# Editing an antibody Fv against RlpA

The target is the endolytic peptidoglycan transglycosylase RlpA from Hyphomicrobiales: MGHRLNAAAAMIAASLAFTFSTGTASAQCGAASWYALTSKTASGERMNPAAMTAAHRSLPFGTKIKVVNKANGKSVVVRINDRGPFAKGRVLDLSKAAAQQLGFIRSGHTPVCIDRLS

The starting Fv, numbered sequentially along each chain: VH: QVQLVESGGGVVRPGRSLRLSCAASGFTFSELFMNWVRQAPGKGLEWVAYITSYGVKAYYRDSVKGRFTISRDDSKNTLYLQMNSLRTEDTAVYYCARDGSYYVPGKGWELIIDVWGLGTTVTVSS VL: DIVMTQSPLSLSVTPGEPASISCRSSQSLLYYRGYSLLDWYLQKPGHSPQLLIYLVSNRASGVPDRFSGSGSGTEYTLKISRVEAEDVGVYYCMQSIQNPVTFGQGTKLEIK

In silico complex, binder last:
Amino acid sequence: MGHRLNAAAAMIAASLAFTFSTGTASAQCGAASWYALTSKTASGERMNPAAMTAAHRSLPFGTKIKVVNKANGKSVVVRINDRGPFAKGRVLDLSKAAAQQLGFIRSGHTPVCIDRLS
Amino acid sequence: QVQLVESGGGVVRPGRSLRLSCAASGFTFSELFMNWVRQAPGKGLEWVAYITSYGVKAYYRDSVKGRFTISRDDSKNTLYLQMNSLRTEDTAVYYCARDGSYYVPGKGWELIIDVWGLGTTVTVSS
Amino acid sequence: DIVMTQSPLSLSVTPGEPASISCRSSQSLLYYRGYSLLDWYLQKPGHSPQLLIYLVSNRASGVPDRFSGSGSGTEYTLKISRVEAEDVGVYYCMQSIQNPVTFGQGTKLEIK
């Protein structure tokens, strides 16, 4: 099975943010959830529920984003290390630690807006 | 007890407008995502639109985009569907439906349509 | 759009006998976290739909254990081990893996 490790790393480079120095012009908004599955992520690192990380459909691995919980105004910074979510209206899946700091563990979902920081 | 009660249906001619309402009770309305689903006479179920908790984002089936607007007033525990430029193919019973959040052990959370309203009938005929 | 195809579209069952309803999707419903986004609803005559089974195999609150769901990928099955009179209605499968959310055509279950 010739599954090449380098295929995922090359495909994300298209999202360069030349005009995104302010990081807010077209903030992505939608539903976020959290997950605690400890298997290997799409970036190759093991998912750690205690780390401040997230899954995003297309942002390059290593990208830092500011996540604002629109239900309560809390915010966190997380690093993208996984792919997804690929479901209706969802834009982000957060680590348990990130969801805890955002204050939505019990509800399981919350509306967010995200801004790329790097 | 969880209740969803739709109202505002009626008989209208093509090109006219109607506004549907859904009164919600028995749960924290602002925290849950809400849907409209319709059923034409003698036909199956068809998803129409979905709005996030706190009304941050809305999504529509293609055939209603630009004509229908889903909205919510969390202070009144009420979901709305503004239907403009109505067509005969919009004739249906319209259901309000909520998404519950369900934990999948060891994996994460999913949104599941778990409670449906009683429905309100919209008839568009010339 | 993901097309959901149910079969049969109608069935008539003697009380106490089993029933089986299939649902096929035009694309895989497997979500990246290892479960399928496939739910089942029952609409009894004169009533609105009610959640029956969520995420393939989980019974909703109050649903009797004679109802079970299975499947993966593009093929899913709802089974009723012993049909009762209260099971009459139209059964729908639904996918929520992508917009637009889509339902199967429905399967009408009747008692002989």

All structures and binding outcomes here are computed predictions, untested by experiment.

## The VH loops

VH W109 rests against target W34 and G108, and its backbone hydrogen-bonds to target R90. What does W109S do?

Result: Predicted affinity is lower, and the starting design remains the parent. The mutant cannot be placed reliably, so its contacts are unknown. Serine probably cannot replace the broad packing surface of the indole ring.

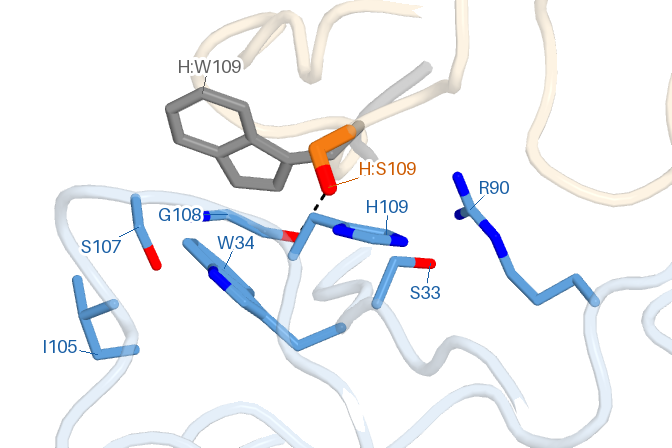
VH W109S near target W34, R90 and G108, with the old side chain gray, the new one orange and target residues blue. The close-ups each come from a single predicted structure, whose polar contacts are dashed; the discussion ignores those that don't recur across predictions.

VH T52 only grazes target P111. How does T52I fare?

Result: The modelled interaction gets stronger, and this mutant becomes the parent. Isoleucine packs against target G30. Elsewhere, VH Y50 meets target G89, VL L37 meets target A87, and VL S96 forms a backbone hydrogen bond with target K88. A larger nonpolar side chain seems to suit this patch and help neighbouring residues settle.

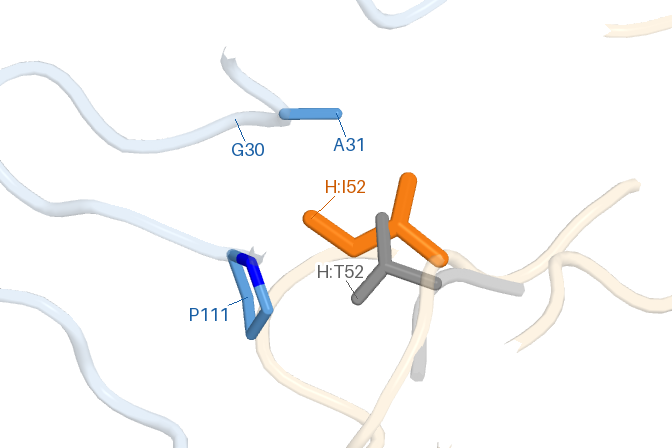
VH T52I beside target G30, A31 and P111.

VH S101 hydrogen-bonds to target H109 and the backbone of target S107. What follows from S101P?

Result: Predicted affinity is about the same, so the parent stays. Proline makes neither bond and only brushes target H109. VL Y32 loses its contacts with target P85 and D93 but gains one with target Y35. The serine's bonds appear dispensable, at least when proline replaces it.

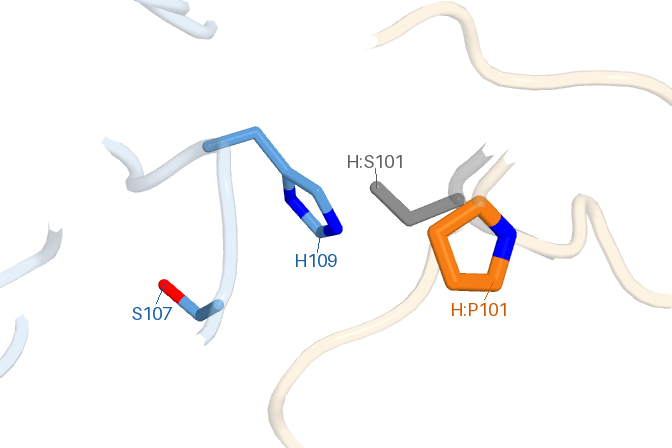
VH S101P with target S107 and H109.

VH D99 forms a salt bridge with target K88. What happens with D99K?

Result: The modelled interaction gets weaker. The new lysine finds no stable partner, VH N35 and Y50 let go of target K88, and VH Y50 also loses its hydrogen bond to target G89. Reversing the charge probably repels the target lysine and unsettles the contacts around it.

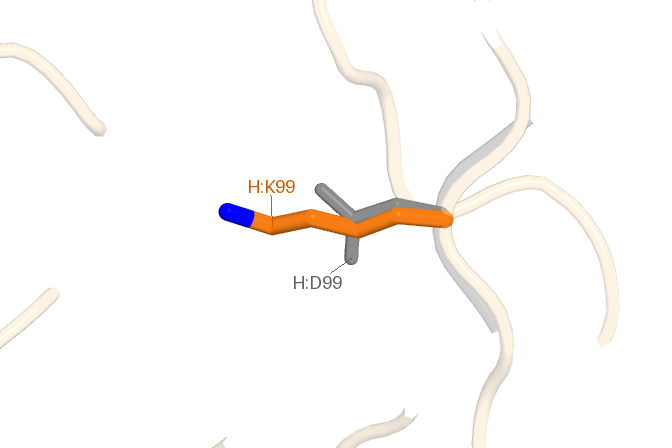
VH D99K, with the old binder laid onto the new pose.

VH S53 lies against target P111. How does S53Y compare with the parent?

Result: The mutant is inferior by the score. Tyrosine spreads over target A31, H109, T110 and P111, hydrogen-bonding to H109 and the T110 backbone, while VL L37 leaves target A87. The added contacts do not explain the decline, though accommodating the ring may shift the Fv.

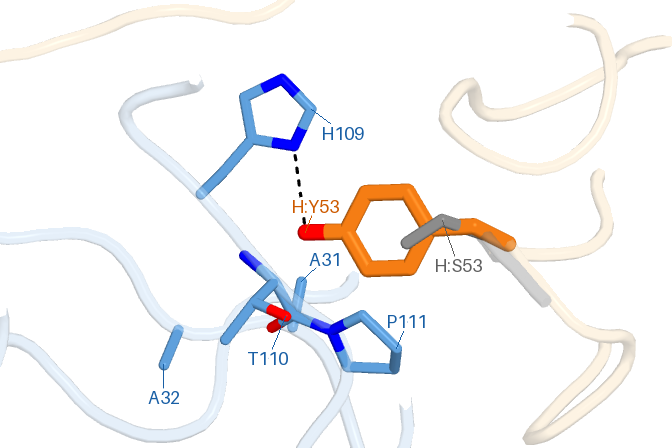
VH S53Y among target A31, H109, T110 and P111.

VH F33 contacts target A31. What comes of adding a hydroxyl through F33Y?

Result: The modelled interaction hardly changes, and the edit is not kept. Tyrosine retains target A31, reaches target K88 and hydrogen-bonds to its backbone, while VL Y32 loses target F86. These changes may offset each other.

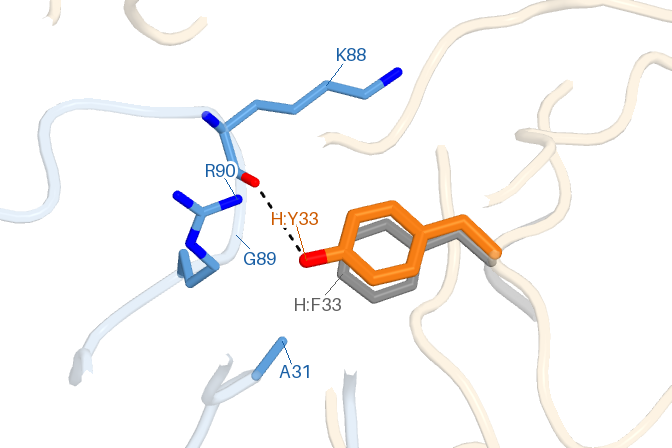
VH F33Y near target A31 and K88.

VH I52 sits against target G30. What does I52H bring?

Result: Predicted affinity is lower. Histidine touches target G30, A31 and G89 and bonds to the G89 backbone. However, VH N35 and VL S96 lose their hydrogen bonds to target K88, and VL L37 leaves target A87. Like threonine, the polar ring seems to seat the surrounding interface less well than isoleucine.

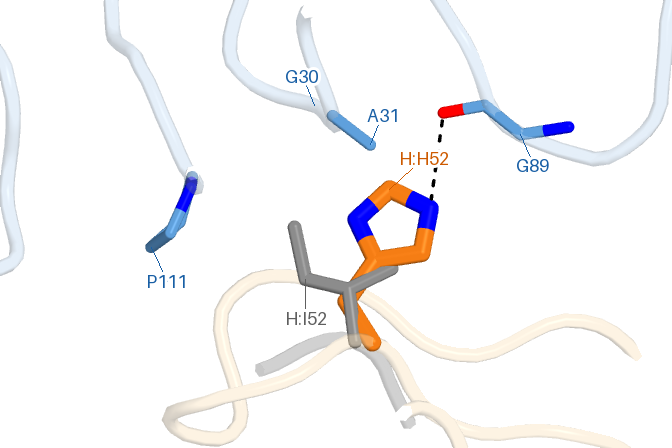
VH I52H beside target G30, A31 and G89.

VH Y50 packs against target K88 and G89 and hydrogen-bonds to the G89 backbone. What is the effect of Y50F?

Result: Predicted affinity is higher, and Y50F joins T52I in the parent. Phenylalanine keeps only the K88 contact. VH I52 now reaches target A31 and P111, and VL R33 bonds to target S33, though VL S96 no longer packs against target K88. Removing the hydroxyl may let the neighbouring isoleucine fit more closely.

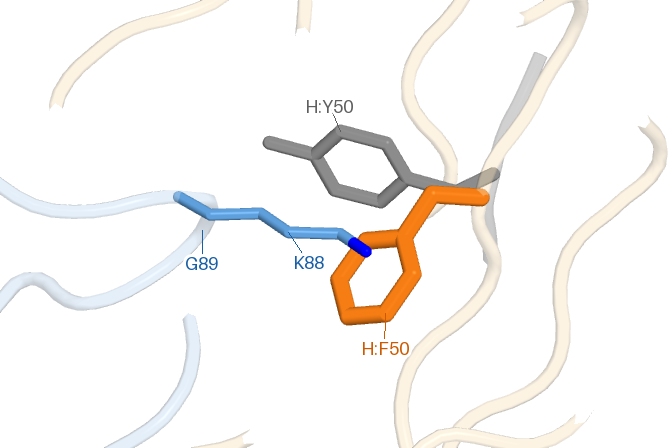
VH Y50F with target K88 and G89.

In this parent, VH S53 just skims target T110 and P111. How does S53G do?

Result: By the score, it is inferior. Glycine keeps a faint contact with target P111, and the contacts offer little explanation. Since tyrosine also falls short, serine may offer small size without glycine's backbone flexibility.

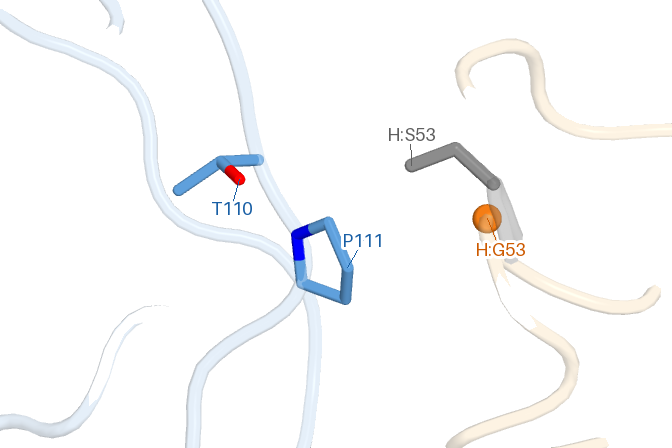
VH S53G near target T110 and P111.

## CDR-L3 and CDR-H2

VL I97 lightly touches target F86, A87 and K88. Does I97M change anything?

Result: Predicted affinity stays roughly level, and the parent keeps isoleucine. Methionine brushes the same residues, suggesting that either nonpolar side chain fits. VL Y31 loses its hydrogen bond to target D93 at no evident cost.

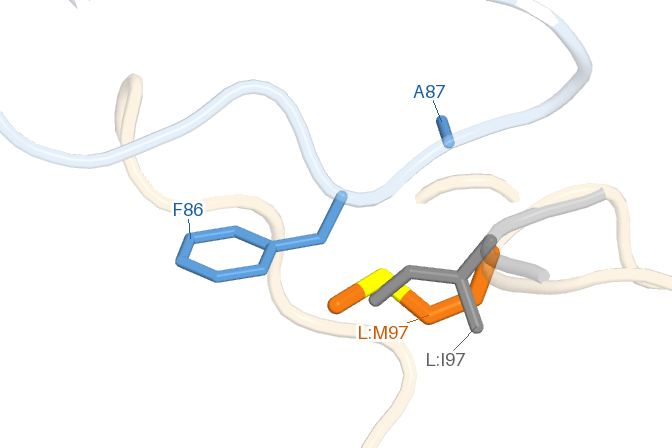
VL I97M beside target F86 and A87.

VH F50 leans on target K88. What does F50W do?

Result: The modelled interaction gets weaker. Tryptophan covers target K88 and G89, and VH S53 replaces VH Y54 against target P111. Hydrogen bonds from VH N35 to target K88 and from VL Y31 to target D93 disappear. Both tryptophan and tyrosine are larger than phenylalanine and may crowd this site.

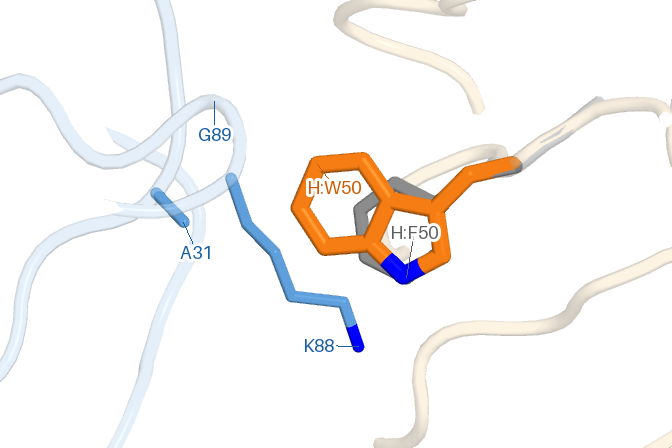
VH F50W with target A31, K88 and G89.

VH K57 makes only glancing contact with target C29. How does K57L fare?

Result: Predicted affinity is much lower. Leucine merely grazes target C29 and G30. Across the interface, VL Y31, Y32 and R33 lose contacts with target D93, A55 and S33, respectively. The local contacts do not explain so large a drop; a charged residue may simply suit this peripheral position better.

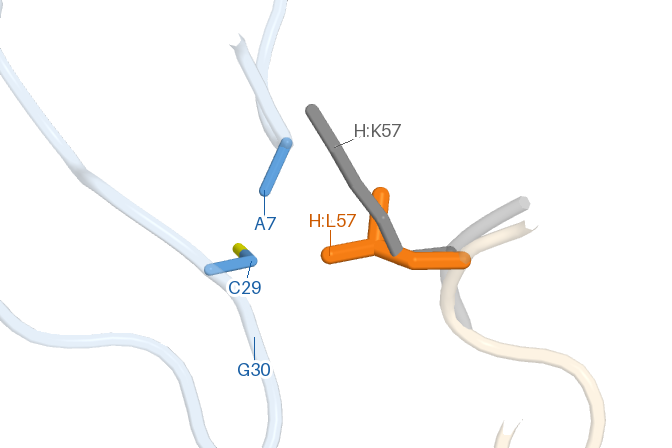
VH K57L near target A7, C29 and G30.

## CDR-H3 and CDR-L1

VH G108 scarcely reaches target W34. What happens when G108N gives it a side chain?

Result: This mutant scores as inferior to the parent. Asparagine hydrogen-bonds to target S33 and D93, and the VH W109 backbone bonds to target H109. VL R33 trades its bond to target S33 for a salt bridge with target D82, and VL Y32 loses target A55. The new bonds may not repay the cost of burying a polar group or restricting the loop.

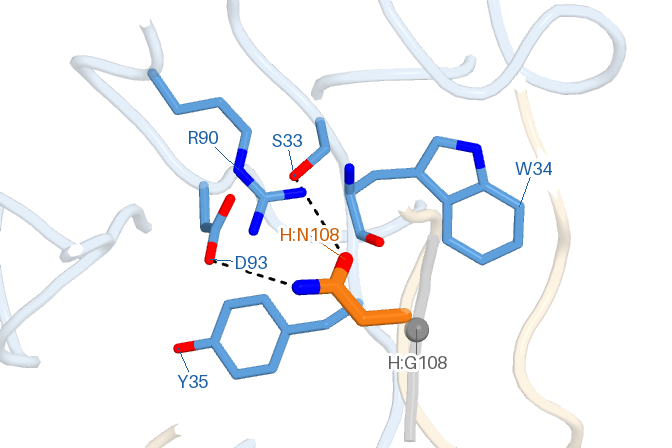
VH G108N among target S33, W34 and D93.

VH S101 still bonds to target H109 and the S107 backbone. What does S101T do?

Result: The modelled interaction gets weaker. Threonine packs against target H109 but makes neither bond. VH I52 loses target A31, and VL Y32 loses target A55. Because proline drops the same bonds without penalty, the fit of threonine's branched side chain is the likelier problem.

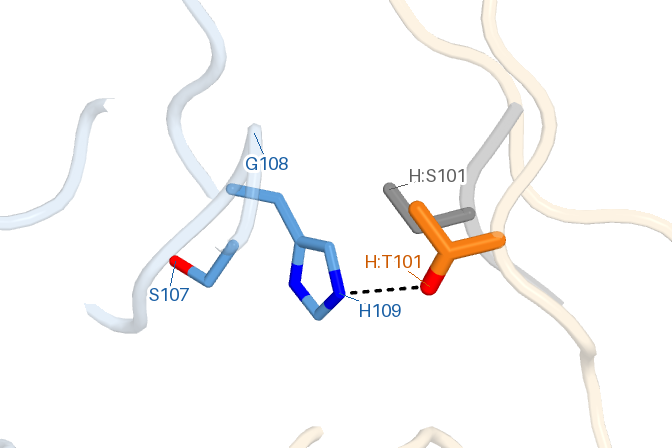
VH S101T beside target S107, G108 and H109.

How does S101F fare, replacing that same hydrogen-bonding VH serine with an aromatic ring?

Result: Predicted affinity is lower. Phenylalanine lies against target S107 without either bond, and VL R33 again exchanges target S33 for target D82. The site seems to accept serine or proline's compact ring more readily than projecting bulk.

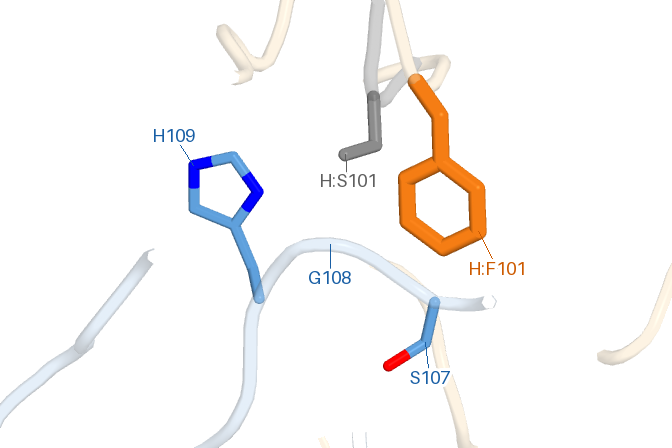
VH S101F with target S107, G108 and H109.

VL Y31 packs against target P85, F86, A87 and R90 and hydrogen-bonds to R90 and D93. What follows from Y31Q?

Result: The mutant is superior by the score and becomes the parent. Glutamine contacts target F86 and hydrogen-bonds to its backbone. VL Y32 loses target R83, and VL R33 loses its bond to target S33. The sparser contacts do not readily explain the gain, but a flexible amide may match this backbone better than a rigid ring.

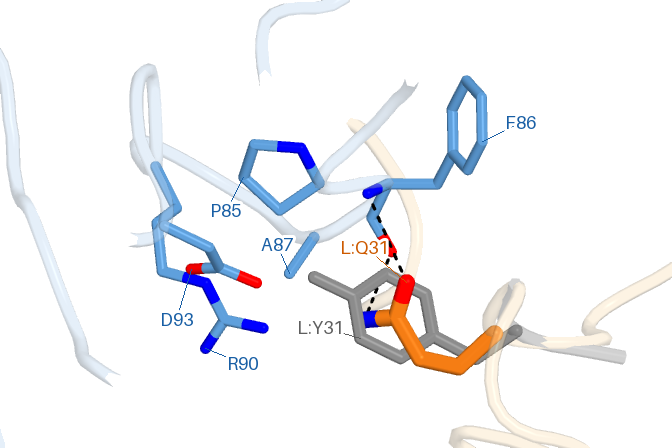
VL Y31Q among target P85, F86, A87, R90 and D93.

## The whole interface

The best design carries VH T52I, VH Y50F and VL Y31Q. Its predicted affinity is far higher than that of the starting design, and its interface is modelled with confidence.

Its sequence: VH: QVQLVESGGGVVRPGRSLRLSCAASGFTFSELFMNWVRQAPGKGLEWVAFIISYGVKAYYRDSVKGRFTISRDDSKNTLYLQMNSLRTEDTAVYYCARDGSYYVPGKGWELIIDVWGLGTTVTVSS VL: DIVMTQSPLSLSVTPGEPASISCRSSQSLLQYRGYSLLDWYLQKPGHSPQLLIYLVSNRASGVPDRFSGSGSGTEYTLKISRVEAEDVGVYYCMQSIQNPVTFGQGTKLEIK

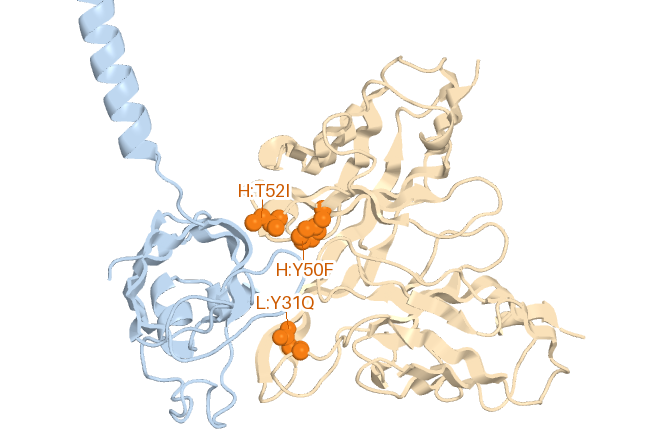
The final complex, with the target pale blue, the binder pale orange and the side chains changed from the start as orange spheres.

The predictions favor a binder that surrounds target K88 with an acid at VH 99, a hydrogen-bonding asparagine at VH 35, phenylalanine at VH 50 and packing from CDR-L3. Every mutant that loses the VH N35 bond has lower predicted affinity. Nearby, they favor nonpolar isoleucine at VH 52 against target G30 and P111. Tryptophan at VH 109 covers target W34 and G108, and glutamine at VL 31 bonds to the target F86 backbone.

They also favor keeping serine at VH 53, lysine at VH 57, glycine at VH 108, and serine or proline at VH 101. The changes to avoid are a positive charge facing target K88, a larger ring at VH 50, leucine at VH 57, and added bulk at VH 53 or 108, even when it creates new hydrogen bonds.